Designing a nanobody against a stress-response A/B barrel protein

The target is a stress-response A/B barrel domain-containing protein from leotiomyceta.

Target sequence: MSTKPIRRVTLFKIPTEEGQEQLLAKYRTLPQEALKDGAPYLLDIQAGKAFPDQRAQDFTLAVSTVFKNKEDMLFYDTECTGHAGIKKVAMAVHEGVMIVYFESIFD

Starting nanobody, numbered sequentially rather than by an antibody scheme: EVQLVESGGGLVQPGGSLTLSCAASGFTSVPDVMAWYRQAPGKKRELVAYIYSDGSTNYMKSVKGRFTISRDNAKNSVYLQMNSLRAEDTAVYYCAAGDASTLEKYWGQGTLVTVSS

Structure prediction before any mutation:
């Protein structure tokens, strides 16, 4: 297994400001709510509204997460209650999502 | 195969009421979230209301107090009661549903609501 962190970029198409704010409100508390065995496990989390640009292809909100390994990313997707709350709001407000994850060539 | 079929659209006068229905089929379990969107001519589609499988709801500001979303999990159906209709509510209304764990979302074909005197 690689020892490099897993970096993840998530992009959402959320055309209304109201929907963007609802989802960002959930992300604001994620650092405190994302716990594995009672302890924080995300190495980094950044989230924000996209600036208007035609190259953004209607994506309006971007999230960056960093995990120690793929096991923690799987926990994030399948067991983390903080993230489950985010995904419920995201499902309601998004009209498209793109997720890519990778090991950085600089890590 | 997942299918969502809306019904109940039509022509109604300002101040009137309509009930929209959406029947979902092809899901292996109760959809986590069901929602109503609408798209007026020349505008982007916008969220109207959504409801979780536990019955909790959320409404966009423009419809809060006038519209009520509900669901029947046994029938995999979602409803939109629209009261005090206004001309600006004229749109094609779309049902959407999906599984929050995968973020996969499915859409109906839409039903037209026209609010006009």
């Amino acid at each position: 297994m690689s020892t490099k962190p897993i970096r993840r970029v998530t992009l959402f198409k959320i055309p209304t400001e109201e929907g963007q704010e609802q989802l960002l409100a959930k992300y604001r508390t994620l650092p405190q709510e994302a716990l594995k065995d009672g302890a924080p496990y995300l190495l980094d989390i950044q989230a924000g509204k996209a600036f208007p640009d035609q190259r953004a292809q209607d994506f309006t909100l971007a999230v960056s997460t960093v995990f120690k390994n793929k096991e923690d990313m799987l926990f994030y997707d399948t067991e983390c209650t903080g993230h489950a709350g985010i995904k419920k709001v995201a499902m309601a407000v998004h009209e498209g999502v793109m997720i890519v994850y990778f090991e950085s060539i600089f890590d | 195969e997942v299918q969502l079929v809306e019904s109940g659209g039509g022509l109604v006068q300002p101040g009137g009421s309509l009930t929209l229905s959406c029947a979902a089929s092809g899901f292996t379990s109760v959809p986590d979230v069901m929602a109503w969107y609408r798209q007026a001519p020349g505008k982007k589609r916008e969220l109207v209301a959504y409801i979780y499988s536990d019955g909790s709801t959320n409404y966009m500001k423009s419809v809060k107090g006038r519209f009520t979303i509900s669901r029947d999990n046994a029938k995999n159906s979602v409803y939109l009661q629209m009261n005090s209709l206004r001309a600006e509510d004229t749109a094609v209304y779309y049902c959407a549903a999906g599984d929050a764990s995968t973020l996969e979302k499915y859409w109906g074909q839409g039903t037209l609501v026209t609010v006009s005197s």

All structures and binding outcomes here come from computation, and none has been measured.

1. In the binder's CDR3 loop, Ala100 rests against target Lys87 and Lys88. What does p.Ala100Val do? Result: The candidate ranks lower than the starting design, which remains the running best. Valine keeps both lysine contacts, but binder Leu103 loses target Ala90 and Val97 and its backbone hydrogen bond to His94. The added bulk probably shifts the loop.

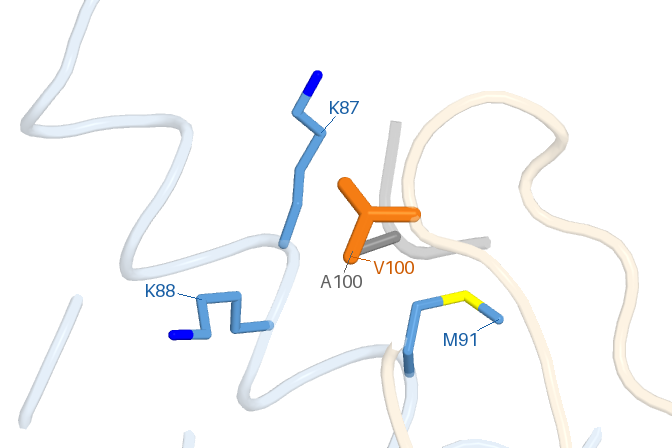
The p.Ala100Val swap, with the old side chain gray, the new one orange, and target Lys87, Lys88 and Met91 blue. Each close-up shows one of several predicted models, with close polar atoms joined by dashes; a bond that most other predictions lack is treated as absent in the text.

2. Binder Gly98, in CDR3, only grazes target Met91. How does p.Gly98Asp fare? Result: It ranks far worse, and no reliable bound structure emerges. The loop may need glycine's small size or flexibility.

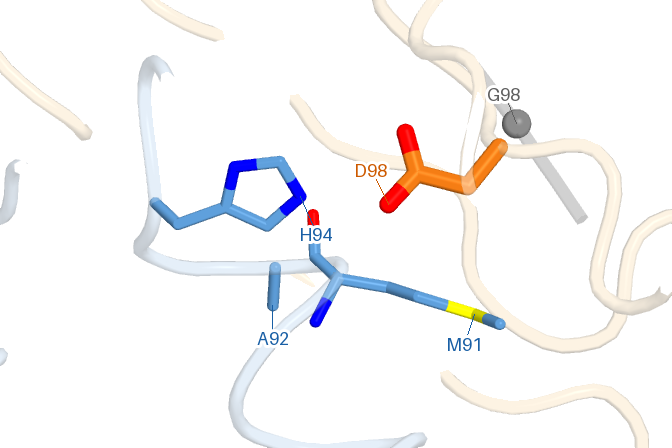
The p.Gly98Asp swap with target Met91, Ala92 and His94.

3. Binder Ser101, in CDR3, lightly brushes target Lys87. What follows from p.Ser101Lys? Result: Predicted binding is essentially unchanged, and the swap is not kept. Lysine makes the same marginal contact, suggesting that its extra length adds little.

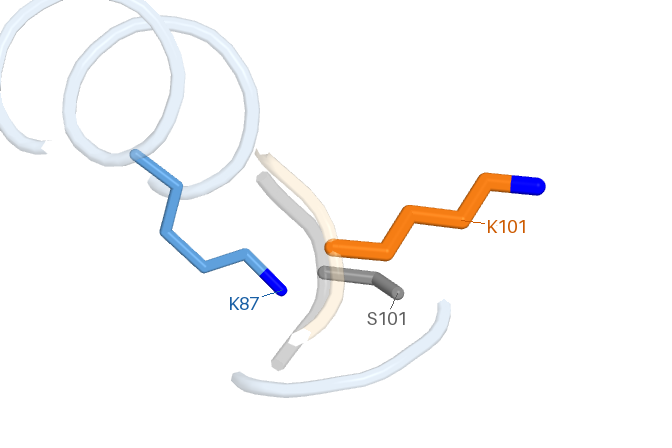
The p.Ser101Lys swap beside target Lys87.

4. What happens with p.Ala100Trp, at the binder alanine lying against target Lys87 and Lys88? Result: The swap is predicted to impair binding. Tryptophan reaches target Phe12, Lys87, Ala90 and Met91, but binder Leu103 loses Lys87 and Ala90, and binder Lys105 no longer presses against Met91. The ring seems to gain surface at its neighbors' expense.

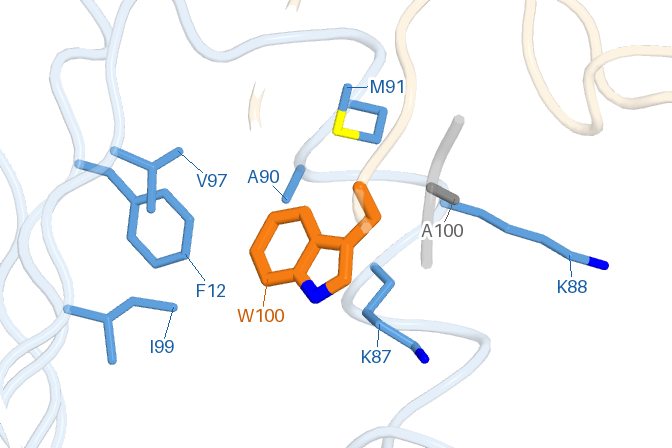
The p.Ala100Trp swap among target Phe12, Lys87, Lys88, Ala90 and Met91.

5. Binder Leu103, in CDR3, nestles among target Lys87, Ala90, Met91 and Val97, and its backbone hydrogen-bonds to His94. How does p.Leu103Tyr compare? Result: It is computed to be unfavorable. Tyrosine contacts target Lys87, Val97 and Ile99, giving up Ala90, Met91 and the hydrogen bond. The longer, flat side chain probably seats less well than leucine.

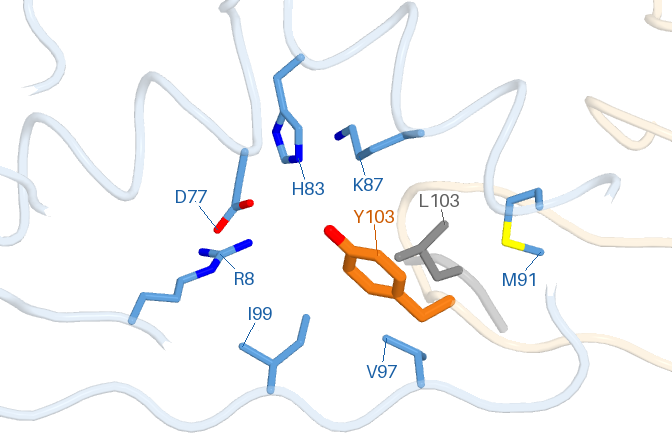
The p.Leu103Tyr swap with target Lys87, Met91, Val97 and Ile99.

6. Binder Ala100 touches the positively charged target Lys87 and Lys88. What does an acid do here, in p.Ala100Glu? Result: The candidate ranks worse. Glutamate contacts only Lys88 and forms no salt bridge. Binder Lys105 gains packing against target His94, but binder Leu103 again loses target Ala90, suggesting that size outweighs charge.

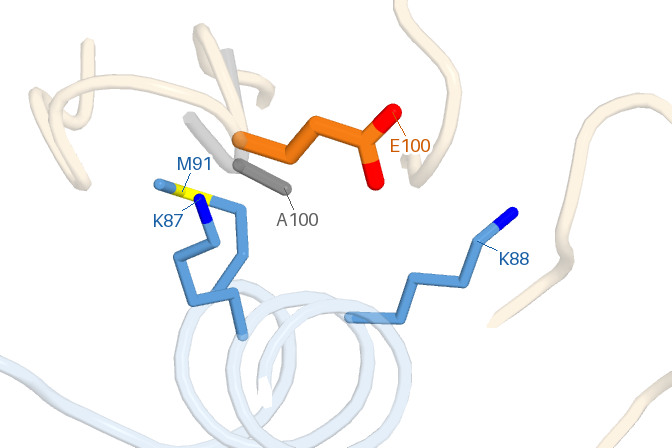
The p.Ala100Glu swap near target Lys87, Lys88 and Met91.

7. Binder Lys105, in CDR3, lies along target Met91 and hydrogen-bonds to the backbone of Met91 and His94. What is the effect of p.Lys105Ile? Result: The calculation strongly disfavors it and yields no dependable pose. Isoleucine's side chain cannot donate hydrogen bonds, so an anchor is probably lost.

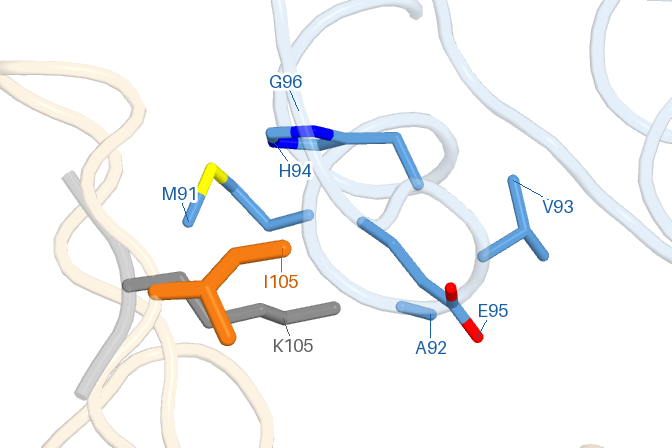
The p.Lys105Ile swap with target Met91 through Gly96.

8. How does p.Ala100Phe fare, placing a ring where the binder's alanine meets target Lys87 and Lys88? Result: It ranks lower. Phenylalanine keeps both lysines and adds target Met91, while binder Leu103 loses target Ala90 and binder Met60 loses target Glu18. Once more, a larger residue appears to unsettle Leu103.

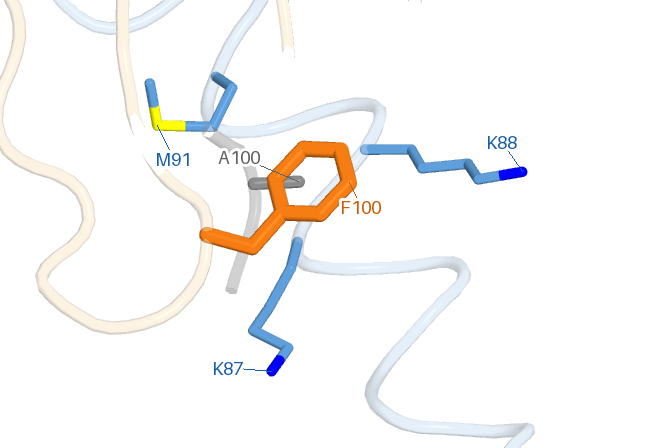
The p.Ala100Phe swap beside target Lys87, Lys88 and Met91.

9. Binder Lys105 bonds to the target backbone at Met91 and His94. What does the polar, uncharged p.Lys105Gln do? Result: It is predicted to impair binding greatly, leaving the complex uncertain. Polarity alone seems insufficient, and lysine's reach or charge may be needed.

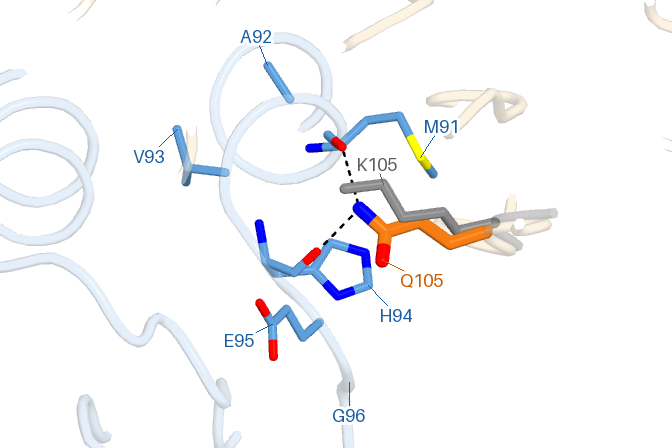
The p.Lys105Gln swap with target Met91 through Gly96.

10. Binder Glu104, in CDR3, has only glancing contact with target Met91. What comes of reversing its charge with p.Glu104Lys? Result: The candidate ranks about level and is not carried forward. Lysine also just skims Met91, so the sign of the charge probably matters little.

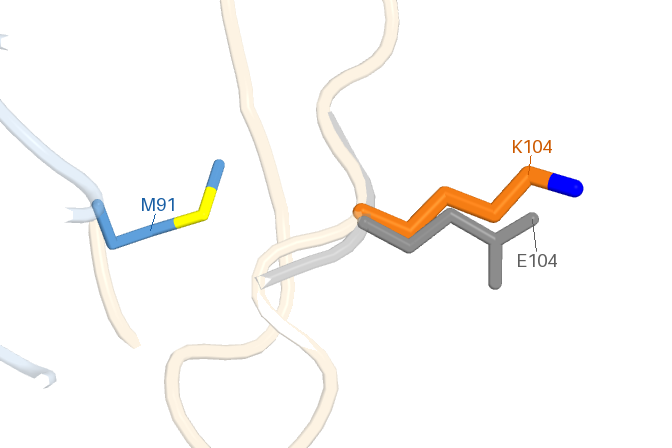
The p.Glu104Lys swap near target Met91.

11. What about p.Lys105Val, which shortens the binder side chain bonded to target Met91 and His94? Result: It ranks far lower, with no trustworthy placement on the target. Like isoleucine and glutamine, valine lacks the long, positively charged arm that this site seems to need.

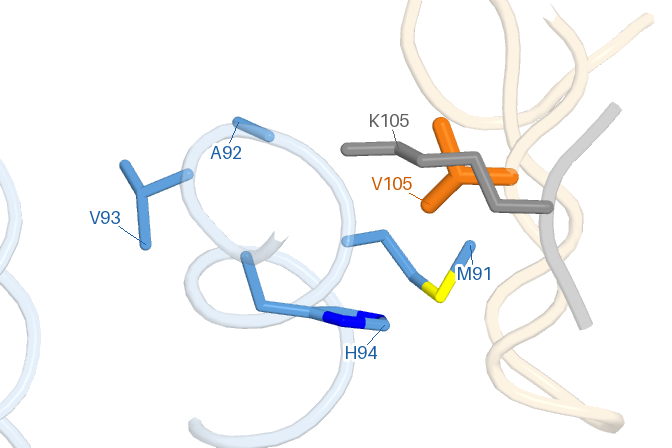
The p.Lys105Val swap with target Met91 through His94.

12. Binder Tyr52, in CDR2, leans on target Lys88 and hydrogen-bonds to its backbone. How does p.Tyr52His compare? Result: It is disfavored by the calculation. Histidine keeps the packing but loses the bond, perhaps because it is shorter. Binder Lys44 gains a bond to the backbone of target Pro15, while binder Leu47, Tyr50 and Met60 lose their links to target Val93, Gln22 and Glu18, respectively.

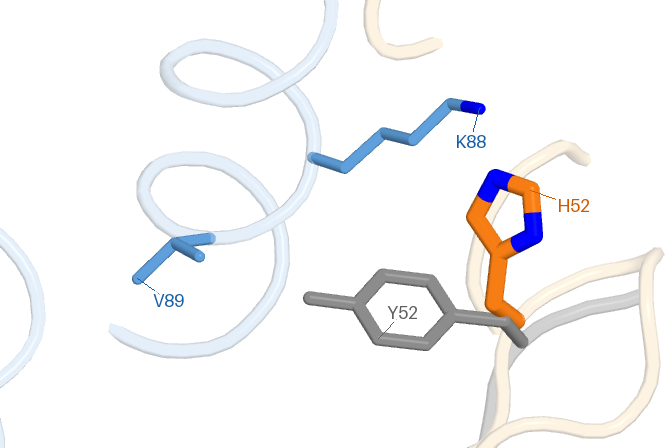
The p.Tyr52His swap beside target Lys88 and Val89.

13. Binder Tyr50, in CDR2, hydrogen-bonds to target Gln22 and sits against Ala92. What does p.Tyr50His do? Result: It ranks worse. Histidine retains Ala92 without the Gln22 bond, and binder Met60 parts from target Glu18. These losses alone do not establish the cause.

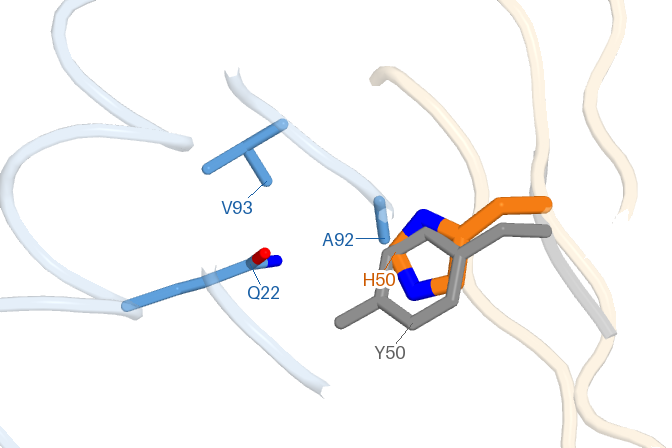
The p.Tyr50His swap with target Gln22, Ala92 and Val93.

14. Binder Glu104 scarcely meets target Met91. What follows from the hydrophobic p.Glu104Leu? Result: It is computed to be highly unfavorable, and the binding geometry is unresolved. The contacts do not explain this, though lysine's tolerance hints that the position prefers a polar residue.

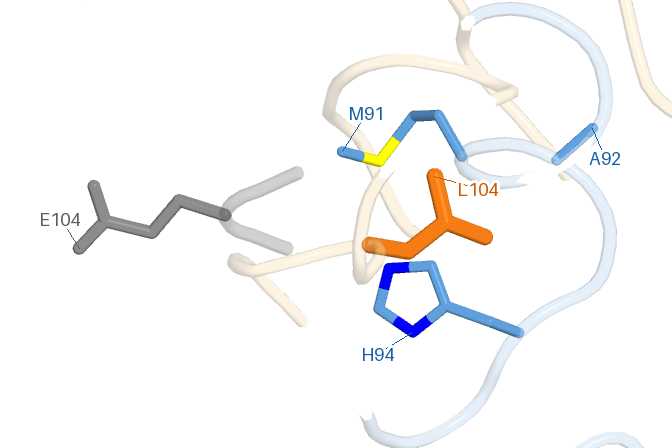
The p.Glu104Leu variant laid onto the earlier design's pose, with target Met91, Ala92 and His94.

15. How does p.Tyr50Asp fare, putting a short acid where the binder's tyrosine meets target Gln22 and Ala92? Result: It is predicted to improve binding greatly and becomes the running best. Aspartate lacks the Gln22 bond and hardly reaches Ala92. In the binder's framework, Tyr37 gains a hydrogen bond to the backbone of target Met91, and Lys44 settles against target Pro15 and Thr16. Binder Val33, Tyr37 and Leu47 lose packing with target Ala92, Glu95 and Val93, respectively. Removing the ring, which histidine did not do, may let the nanobody reseat itself.

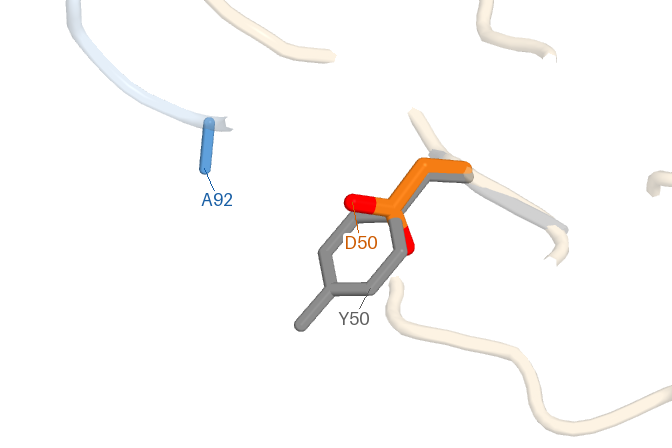
The p.Tyr50Asp swap near target Ala92, with the old binder laid onto the new pose.

16. In the running best, now carrying Asp50, Val33 of CDR1 touches target Met91. What is the effect of p.Val33Tyr? Result: The candidate ranks higher and is kept. Tyrosine also lies against Met91, while binder Ala100 and Trp107 lose contact with target Met91 and Glu95, respectively. Aromatic rings often pair well with methionine, which may help, but the contacts offer no clear explanation.

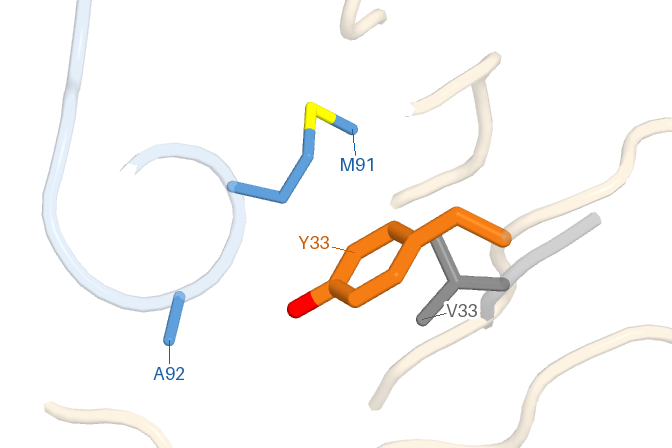
The p.Val33Tyr swap beside target Met91 and Ala92.

The best design overall is p.Val33Tyr + p.Tyr50Asp. It ranks far better than the start and has a confidently predicted interface.

Final sequence: EVQLVESGGGLVQPGGSLTLSCAASGFTSVPDYMAWYRQAPGKKRELVADIYSDGSTNYMKSVKGRFTISRDNAKNSVYLQMNSLRAEDTAVYYCAAGDASTLEKYWGQGTLVTVSS

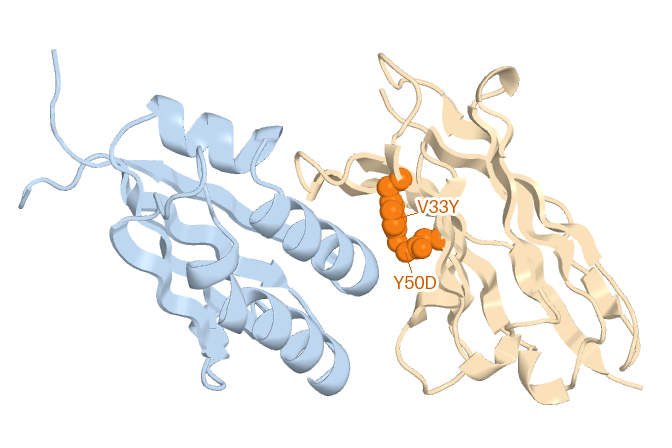
The final complex, with the target pale blue, the binder pale orange, and the side chains from p.Val33Tyr + p.Tyr50Asp as orange spheres.

The predictions favor a binder that grips the target from Lys87 to Val97, especially around Met91, through snug packing and hydrogen bonds to the backbone. Binder Lys105 supplies a long, charged donor to target Met91 and His94. Binder Leu103 fits an aliphatic side chain against target Phe12, Lys87, Met91 and Val97. Tyrosines are preferred at binder positions 33 and 52, against target Met91 and Lys88. In the framework, Tyr37 bonds to the target backbone at Met91 and Ala92, Lys44 bonds to that of Pro15, and Arg45 forms a salt bridge with target Glu95, although no swap tests these positions.

The calculation also prefers aspartate to either ring at binder position 50, despite its scant direct contact. It disfavors enlarging Gly98 or Ala100, putting tyrosine at 103 or leucine at 104, and replacing Lys105. On this target, a swap is best judged by its effect on the whole predicted interface, since a side chain that touches more can displace its neighbors.